# A helical minibinder for BioD

The starting design is a 92-residue minibinder that rests mainly through its helix 2 on the ATP-dependent dethiobiotin synthetase BioD from Alteromonadales. All structures and binding effects described here are computed predictions, not measurements.

Target sequence: MRKYFITGTDTDVGKTVASTALVNAFVAQGSRVVGHKPISAGCEQTDLGLRNEDANLLMAQSNVPLAYELINPFAFREPIAPHIAAQRSAQTITEQELLANYRELMALDIDVLISEGAGGWLLPINSEQVLPDVVQQCAMPIIMVVGMRLGCLNHALLTQQAILASGCHIAGWIANAPETQPFFHENLATLQARIDAPLLGVIPKVASATEAARYLDISLLG

Starting design: GGDDGDFEGLTEEEFAEVLEELLEKLEDAEEEMEELGEQVDEDTLEALQMAYIEYKKAKIHNVPVEEKIKNLKDFRDAVDDLIERVEEIRNR

Predicted starting complex, target first:
Amino acid sequence: MRKYFITGTDTDVGKTVASTALVNAFVAQGSRVVGHKPISAGCEQTDLGLRNEDANLLMAQSNVPLAYELINPFAFREPIAPHIAAQRSAQTITEQELLANYRELMALDIDVLISEGAGGWLLPINSEQVLPDVVQQCAMPIIMVVGMRLGCLNHALLTQQAILASGCHIAGWIANAPETQPFFHENLATLQARIDAPLLGVIPKVASATEAARYLDISLLG
Amino acid sequence: GGDDGDFEGLTEEEFAEVLEELLEKLEDAEEEMEELGEQVDEDTLEALQMAYIEYKKAKIHNVPVEEKIKNLKDFRDAVDDLIERVEEIRNR
């Protein structure tokens, strides 16, 4: 089983665009792929329980049908930091519960697991623990999503340092560029020179995961 | 510009050399816009950015040479448009 954890350099940098594009690309190559959103906030109440848009988009691109609760075990209604949403719901997100969820997924007969984070890399899950500790224990290679916008150079380099400091490694990175910026090629070249991982591609403004996938070269992931 | 014969018959090394020349022209034009106190308009930024992204995509994938030529022509045309804008500002 190939497994990747998708992180972002900040909130709203395009993790879900990148994650659904990755699921789409691996499915197109004939892999059995599961998209996973372990923690989500801002969920909608439905007749079947809380549902998260990112999780729904990942499941729609996945070609292995699984129960929603296996894909998105920690879902919160409030659109705030997940550990705060958990506290306000009299719940606690723990490493033990997240590790159990990952172990169940990794026991499945699938080829690829794409696990999408929430917020940035250093996501608190409770008063004592952070999501990177779970990712490290699962030995998941990291794909870093950089939103190409003012400040992206600093955020990307800091995120890279934090990933490495967590005992994880970066298997690749994706530049998400839905908006224009001055000096785009200079900023991209700077990141290519300083991020110690292959650039999988640059995703412009796109209408679908299929379109986004056309901008990625997943063969660079080995 | 837009001559159908542009860039035909180029080797991969020659494609890279043309791209490097266009990037130098772009950097010079961007610097001139800053010195003039002007910002590049959004349509020109979009054309530059999309052409560069499409060229990088073509380089990653095994695309027909005709697509590489089209992407490089699109990038050149966007760079030429910016250079024309610099000249227009200088002549007012």
């Amino acid at each position: 089983m190939r497994k990747y954890f998708i992180t972002g350099t900040d909130t709203d940098v395009g993790k879900t665009v990148a994650s659904t594009a990755l699921v789409n690309a691996f499915v197109a190559q004939g892999s059995r792929v599961v998209g996973h959103k372990p923690i989500s906030a801002g969920c909608e109440q439905t007749d079947l329980g809380l549902r998260n848009e990112d999780a729904n988009l990942l499941m729609a691109q996945s070609n292995v049908p699984l129960a929603y609760e296996l894909i998105n075990p920690f879902a919160f209604r409030e659109p705030i930091a997940p550990h705060i949403a958990a506290q306000r719901s009299a719940q606690t997100i723990t490493e033990q519960e997240l590790l159990a969820n990952y172990r169940e997924l990794m026991a499945l007969d699938i080829d690829v697991l794409i696990s999408e984070g929430a917020g940035g890399w250093l996501l608190p899950i409770n008063s004592e623990q952070v999501l990177p500790d779970v990712v490290q224990q699962c030995a998941m290679p990291i794909i870093m999503v950089v939103g190409m916008r003012l400040g992206c150079l600093n955020h990307a380099l800091l995120t890279q340092q934090a990933i490495l400091a967590s005992g994880c490694h970066i298997a690749g990175w994706i530049a998400n560029a839905p908006e224009t910026q001055p000096f785009f090629h200079e900023n991209l070249a700077t990141l290519q020179a300083r991020i110690d991982a292959p650039l999988l591609g640059v995703i412009p403004k796109v209408a679908s995961a299929t379109e986004a996938a056309r901008y990625l070269d997943i063969s660079l992931l080995g | 510009g837009g001559d159908d014969g542009d860039f035909e018959g180029l080797t991969e090394e020659e494609f890279a050399e043309v791209l490097e020349e266009l990037l130098e022209k772009l950097e010079d034009a961007e610097e001139e816009m800053e010195e003039l106190g002007e910002q590049v308009d959004e349509d020109t930024l979009e054309a530059l950015q999309m052409a560069y992204i499409e060229y990088k995509k073509a380089k990653i994938h095994n695309v027909p040479v005709e697509e590489k030529i089209k992407n490089l022509k699109d990038f050149r045309d966007a760079v030429d448009d910016l250079i024309e804008r610099v000249e227009e500002i200088r002549n007012r």

Along helix 2, binder Gln49 hydrogen-bonds to a target loop, while Tyr52 and Ile53 cover a largely hydrophobic surface around target Phe184. Helix 1 leans on target His185, and the loop after helix 2 reaches toward target Asp217. Throughout, residues numbered above 92 belong to the target and the rest to the binder. Each mutant is made from the parent, the best design so far.

## Helix 1 and the Tyr215 patch

Problem: What does p.Glu20Gln do in helix 1?

Solution: Predicted affinity is about the same, so the parent stays. Neither side chain keeps steady contact with the target.

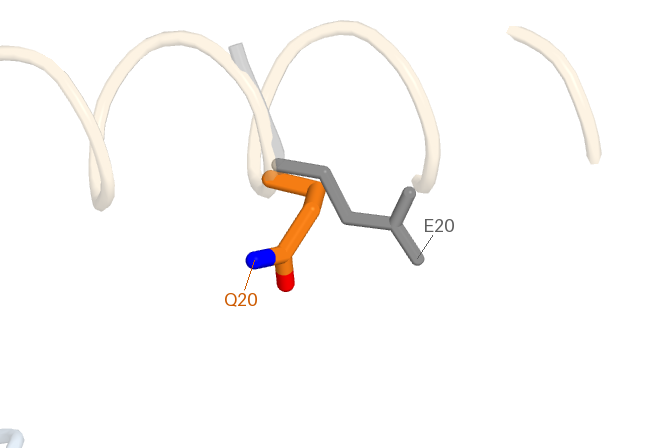
The p.Glu20Gln swap, old side chain gray and new orange, with no target residue (blue in close-ups) near enough to draw. Dashes in these pictures mark polar contacts in a single prediction; the text counts only contacts that most of the models share.

Problem: How does p.Glu30Arg, further along helix 1, fare?

Solution: The mutant is predicted to bind far more weakly and is dropped. Glu30 lies against target Phe183, near the like charge of Glu186. Arginine might seem a natural partner for Glu186, but the mutant cannot be placed reliably, leaving the loss unexplained.

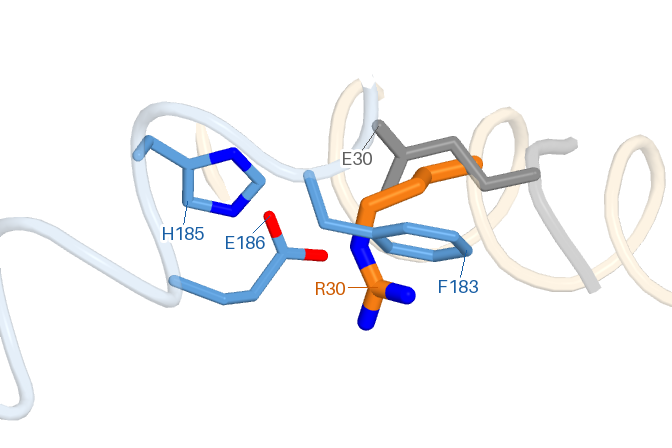
The p.Glu30Arg swap overlaid on the parent's pose, with target Phe183, His185 and Glu186.

Problem: What follows from p.Glu54Phe in helix 2?

Solution: Predicted binding is stronger, and this mutant becomes the parent. Glu54 rests on target Tyr215 and hydrogen-bonds to it, whereas Phe54 only grazes it. Binder Ile60 gains contact with Tyr215, while helix 1 loses packing against Phe183 and His185. These mixed changes do not clearly explain the gain.

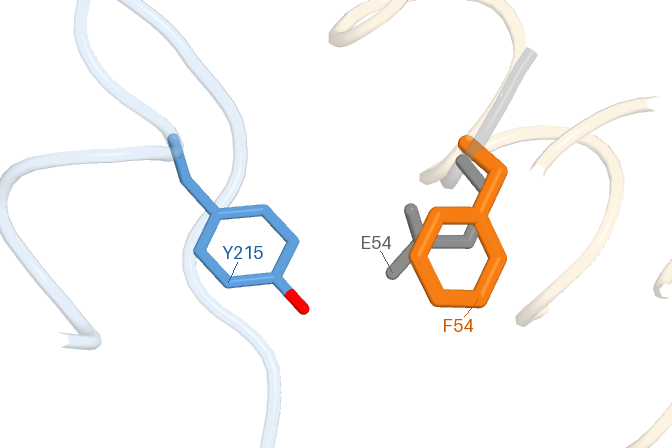
The p.Glu54Phe swap beside target Tyr215.

## The binding face of helices 2 and 3

Problem: What is the effect of p.Lys70Arg in helix 3?

Solution: The mutant comes out level in the prediction and is not kept. Lys70 has no lasting target contact, and arginine merely brings its positive charge near target Arg214.

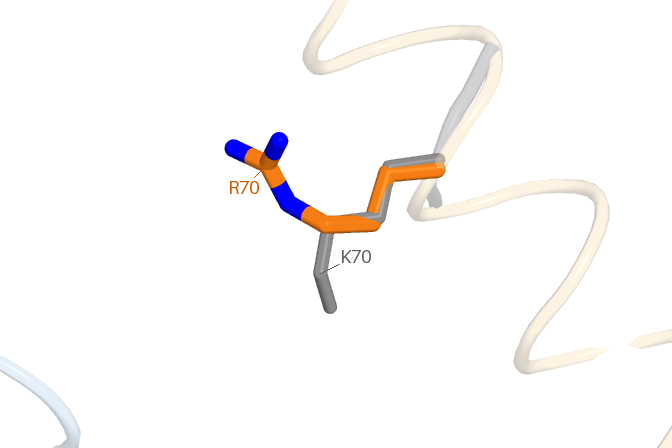
The p.Lys70Arg swap, with no target residue near enough to draw.

Problem: How does p.Tyr52Gln affect helix 2's hold?

Solution: Predicted affinity is much lower, so tyrosine stays. Its ring lies against target His185 in the parent, and the mutant has no dependable pose. Lost packing may contribute, though one swap cannot show that a ring is required.

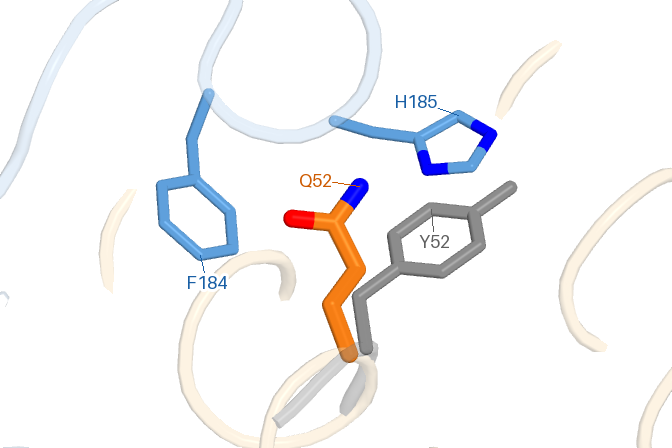
The p.Tyr52Gln swap overlaid on the parent's pose, with target Phe184 and His185.

Problem: What happens with p.Glu67Trp in helix 3?

Solution: The mutant comes out far behind in the prediction and is discarded. Glu67 forms a salt bridge with target Arg214, which bulky, neutral tryptophan cannot make. That is a plausible cause, although the mutant's placement is uncertain.

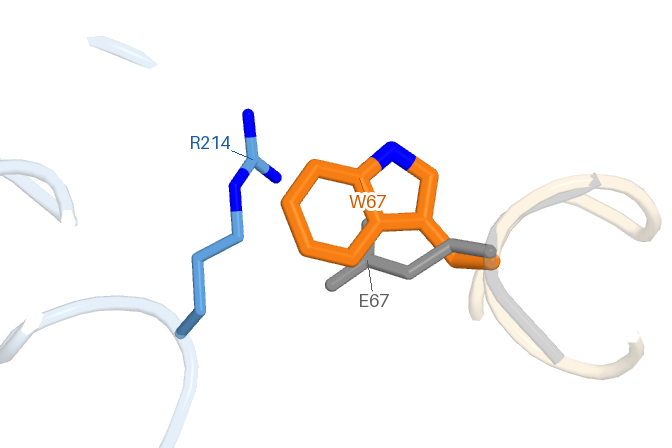
The p.Glu67Trp swap overlaid on the parent's pose, with target Arg214.

Problem: Where does p.Lys57Tyr in helix 2 lead?

Solution: Predicted binding is much weaker, and lysine remains. Lys57 lies along target Arg214 and Tyr215; tyrosine instead meets Leu188, Leu199 and Val202. The binder shifts and Ile60 leaves Tyr215, suggesting that the ring finds hydrophobic partners at the expense of the overall fit.

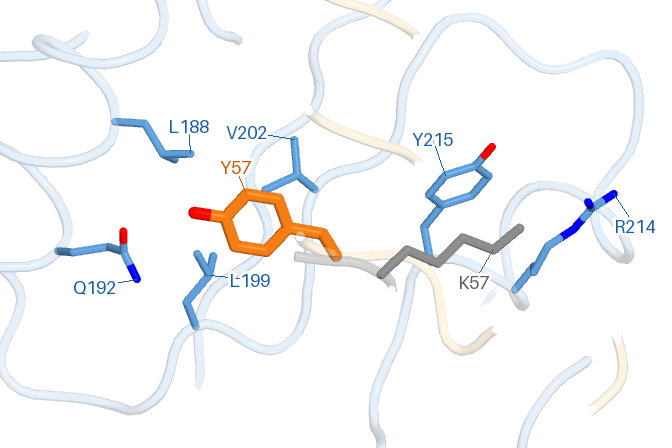
The p.Lys57Tyr swap among target Leu188, Leu199, Val202, Arg214 and Tyr215.

Problem: What does p.Gln49Glu do in helix 2?

Solution: This mutant is predicted to bind far more weakly and is set aside. Gln49 hydrogen-bonds to the backbone of target Glu179 and Gln181 and nestles against Thr180 and Phe184. No reliable pose emerges with glutamate, which has a similar shape but probably suffers from lacking the amide's hydrogen-bond donor and adding a charge.

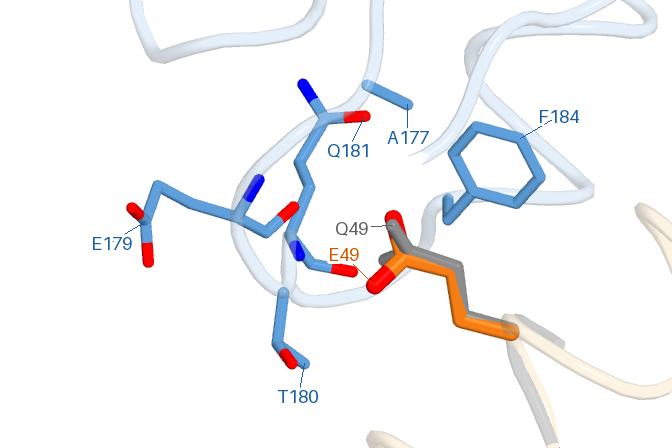
The p.Gln49Glu swap overlaid on the parent's pose, with target Glu179, Thr180, Gln181 and Phe184.

Problem: And p.Lys56Gln, in the same helix?

Solution: Predicted affinity is higher, so Gln56 joins Phe54 in the parent. Glutamine keeps lysine's contact with target Leu188, gives up its hydrogen bond to Gln192 and reaches Val202. A shorter, uncharged side chain may suit these hydrophobic neighbours better.

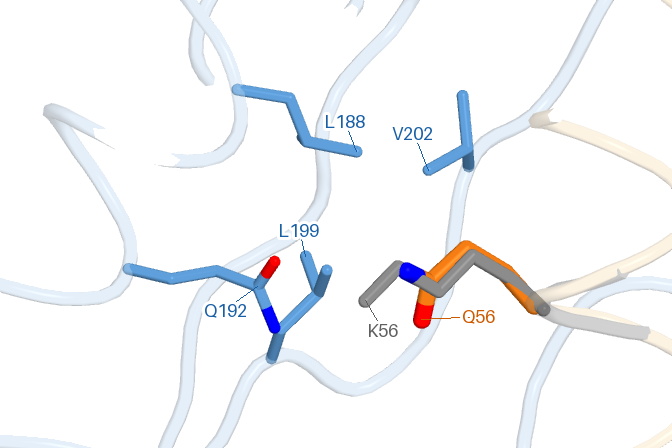
The p.Lys56Gln swap with target Leu188, Gln192, Leu199 and Val202.

Problem: How does p.Lys70Arg behave in this new parent?

Solution: Predicted binding is essentially unchanged, and lysine is retained. From helix 3, arginine again approaches the like charge of target Arg214 without gaining a favorable contact.

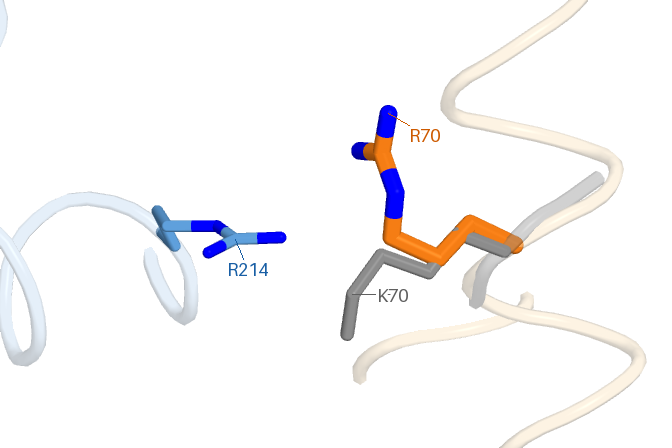
The p.Lys70Arg swap near target Arg214.

Problem: What comes of p.Tyr52Ser in helix 2?

Solution: The mutant is predicted to bind about as tightly as the parent, which stays. Serine preserves contact with target Phe184 and His185 and adds a hydrogen bond to His185, which binder Leu26, Glu27 and Glu30 now also engage. These gains may offset the missing ring in a way glutamine does not, though the two swaps have different parents.

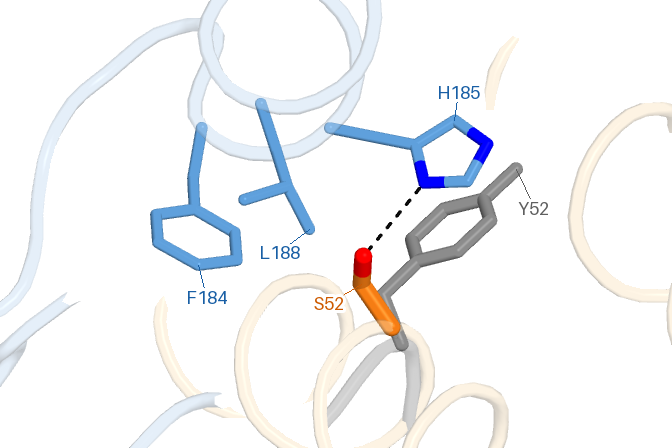
The p.Tyr52Ser swap with target Phe184, His185 and Leu188.

Problem: What about p.Ile53Tyr, one residue along?

Solution: Predicted affinity is far lower, so isoleucine stays. Ile53 fits among target Phe184, Val202, Pro204 and Tyr215. Tyrosine is probably too large for this hydrophobic hollow, though there is no trustworthy mutant pose to confirm it.

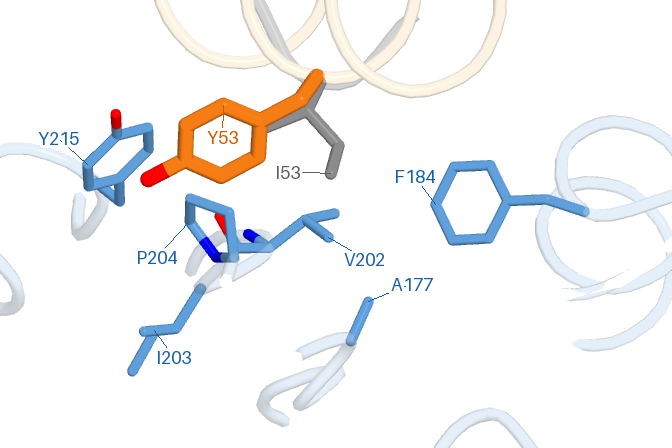
The p.Ile53Tyr swap overlaid on the parent's pose, with target Phe184, Val202, Pro204 and Tyr215.

## The flanks of the interface

Problem: What do p.Glu30His in helix 1 and p.Phe54Glu in helix 2 do together?

Solution: The double mutant comes out ahead in the prediction and becomes the parent. His30 settles against target His185 and removes a negative charge near Glu186, while the restored Glu54 recovers its hydrogen bond and packing with Tyr215. Binder Lys70 also meets Arg214, despite their like charges. Neither swap can be credited alone.

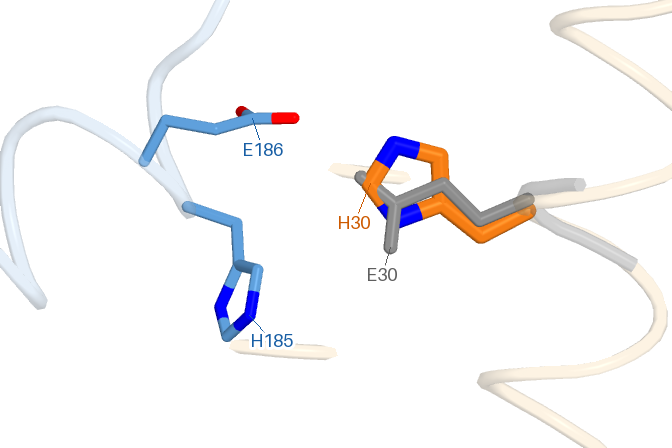
The p.Glu30His swap with target His185 and Glu186.

Problem: How does pairing p.Glu20Asp in helix 1 with p.His61Ser in the loop after helix 2 turn out?

Solution: Predicted affinity hardly moves, and neither swap is kept. Position 20 still has no stable target contact, and serine, like histidine, only brushes target Asp217.

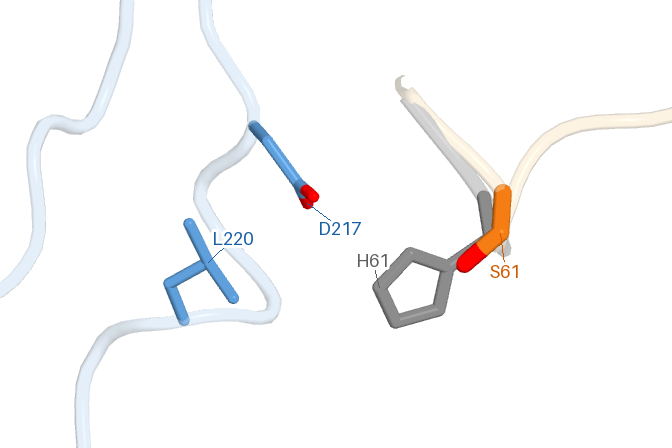
The p.His61Ser swap with target Asp217 and Leu220.

Problem: What does p.Glu34Lys change in helix 1?

Solution: Predicted binding is similar, so the parent stands. Lysine removes a like-charge pairing with target Glu186 but scarcely reaches that residue, which may be why the reversal brings no clear benefit.

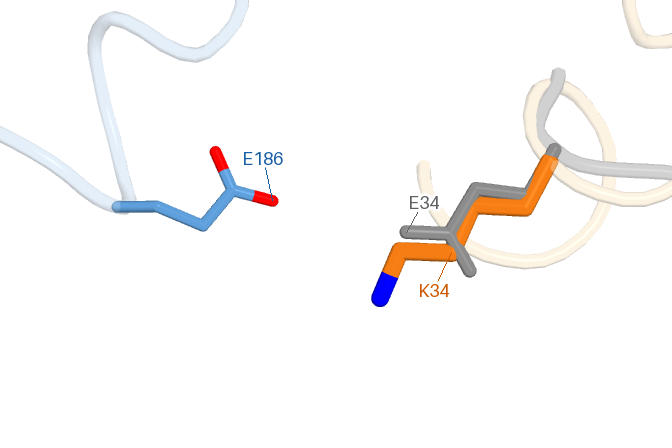
The p.Glu34Lys swap near target Glu186.

Problem: How does p.Glu46Tyr in helix 2 fare?

Solution: The mutant is predicted to bind more weakly and is dropped. Both side chains only skim target Thr180, so the contacts do not explain the loss.

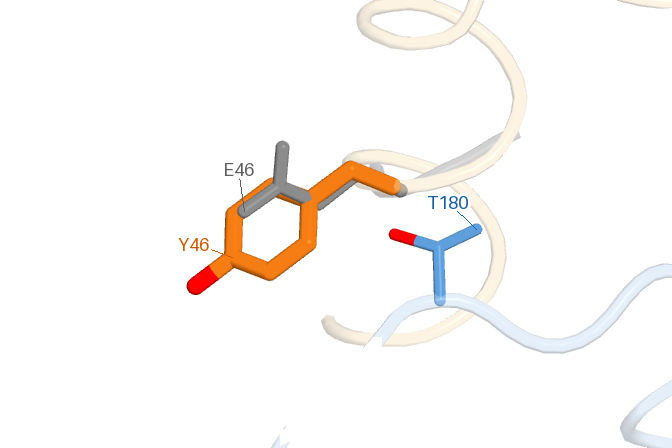
The p.Glu46Tyr swap beside target Thr180.

## The interface as a whole

The best design carries p.Glu30His and p.Lys56Gln, with position 54 back at its original glutamate. It is predicted to bind much more tightly than the starting design, and its interface is modelled with confidence.

Final design: GGDDGDFEGLTEEEFAEVLEELLEKLEDAHEEMEELGEQVDEDTLEALQMAYIEYQKAKIHNVPVEEKIKNLKDFRDAVDDLIERVEEIRNR

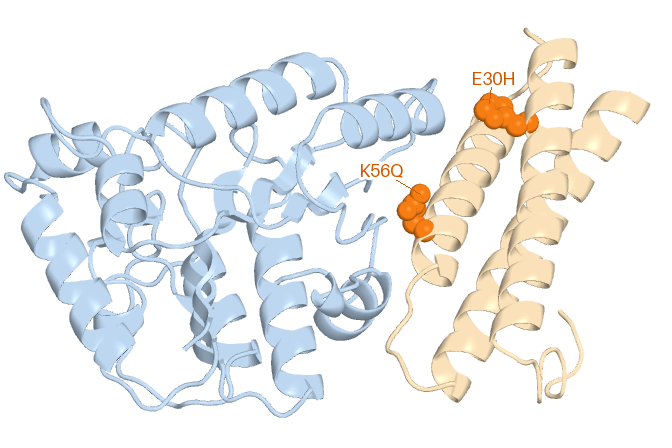
The final complex, target pale blue and binder pale orange, with side chains that differ from the start as orange spheres.

The predictions favor an interface carried by helix 2: an amide at position 49 to bond with the target's loop backbone, a compact hydrophobic side chain at 53, neutral glutamine at 56 beside Leu188 and Val202, and flexible lysine at 57. Position 52 accepts tyrosine or serine against Phe184 and His185. Histidine at 30 is favored together with glutamate at 54, although phenylalanine at 54 comes out ahead in the starting background.

An acidic partner for target Arg214 also appears useful, supplied by Glu67 in an earlier parent and by Asp74 in the final design. The swaps tried at 20, 34, 61 and 70 make little predicted difference. The predictions disfavor arginine at 30, glutamate at 49, glutamine at 52, tryptophan at 67, and tyrosine at 46, 53 or 57.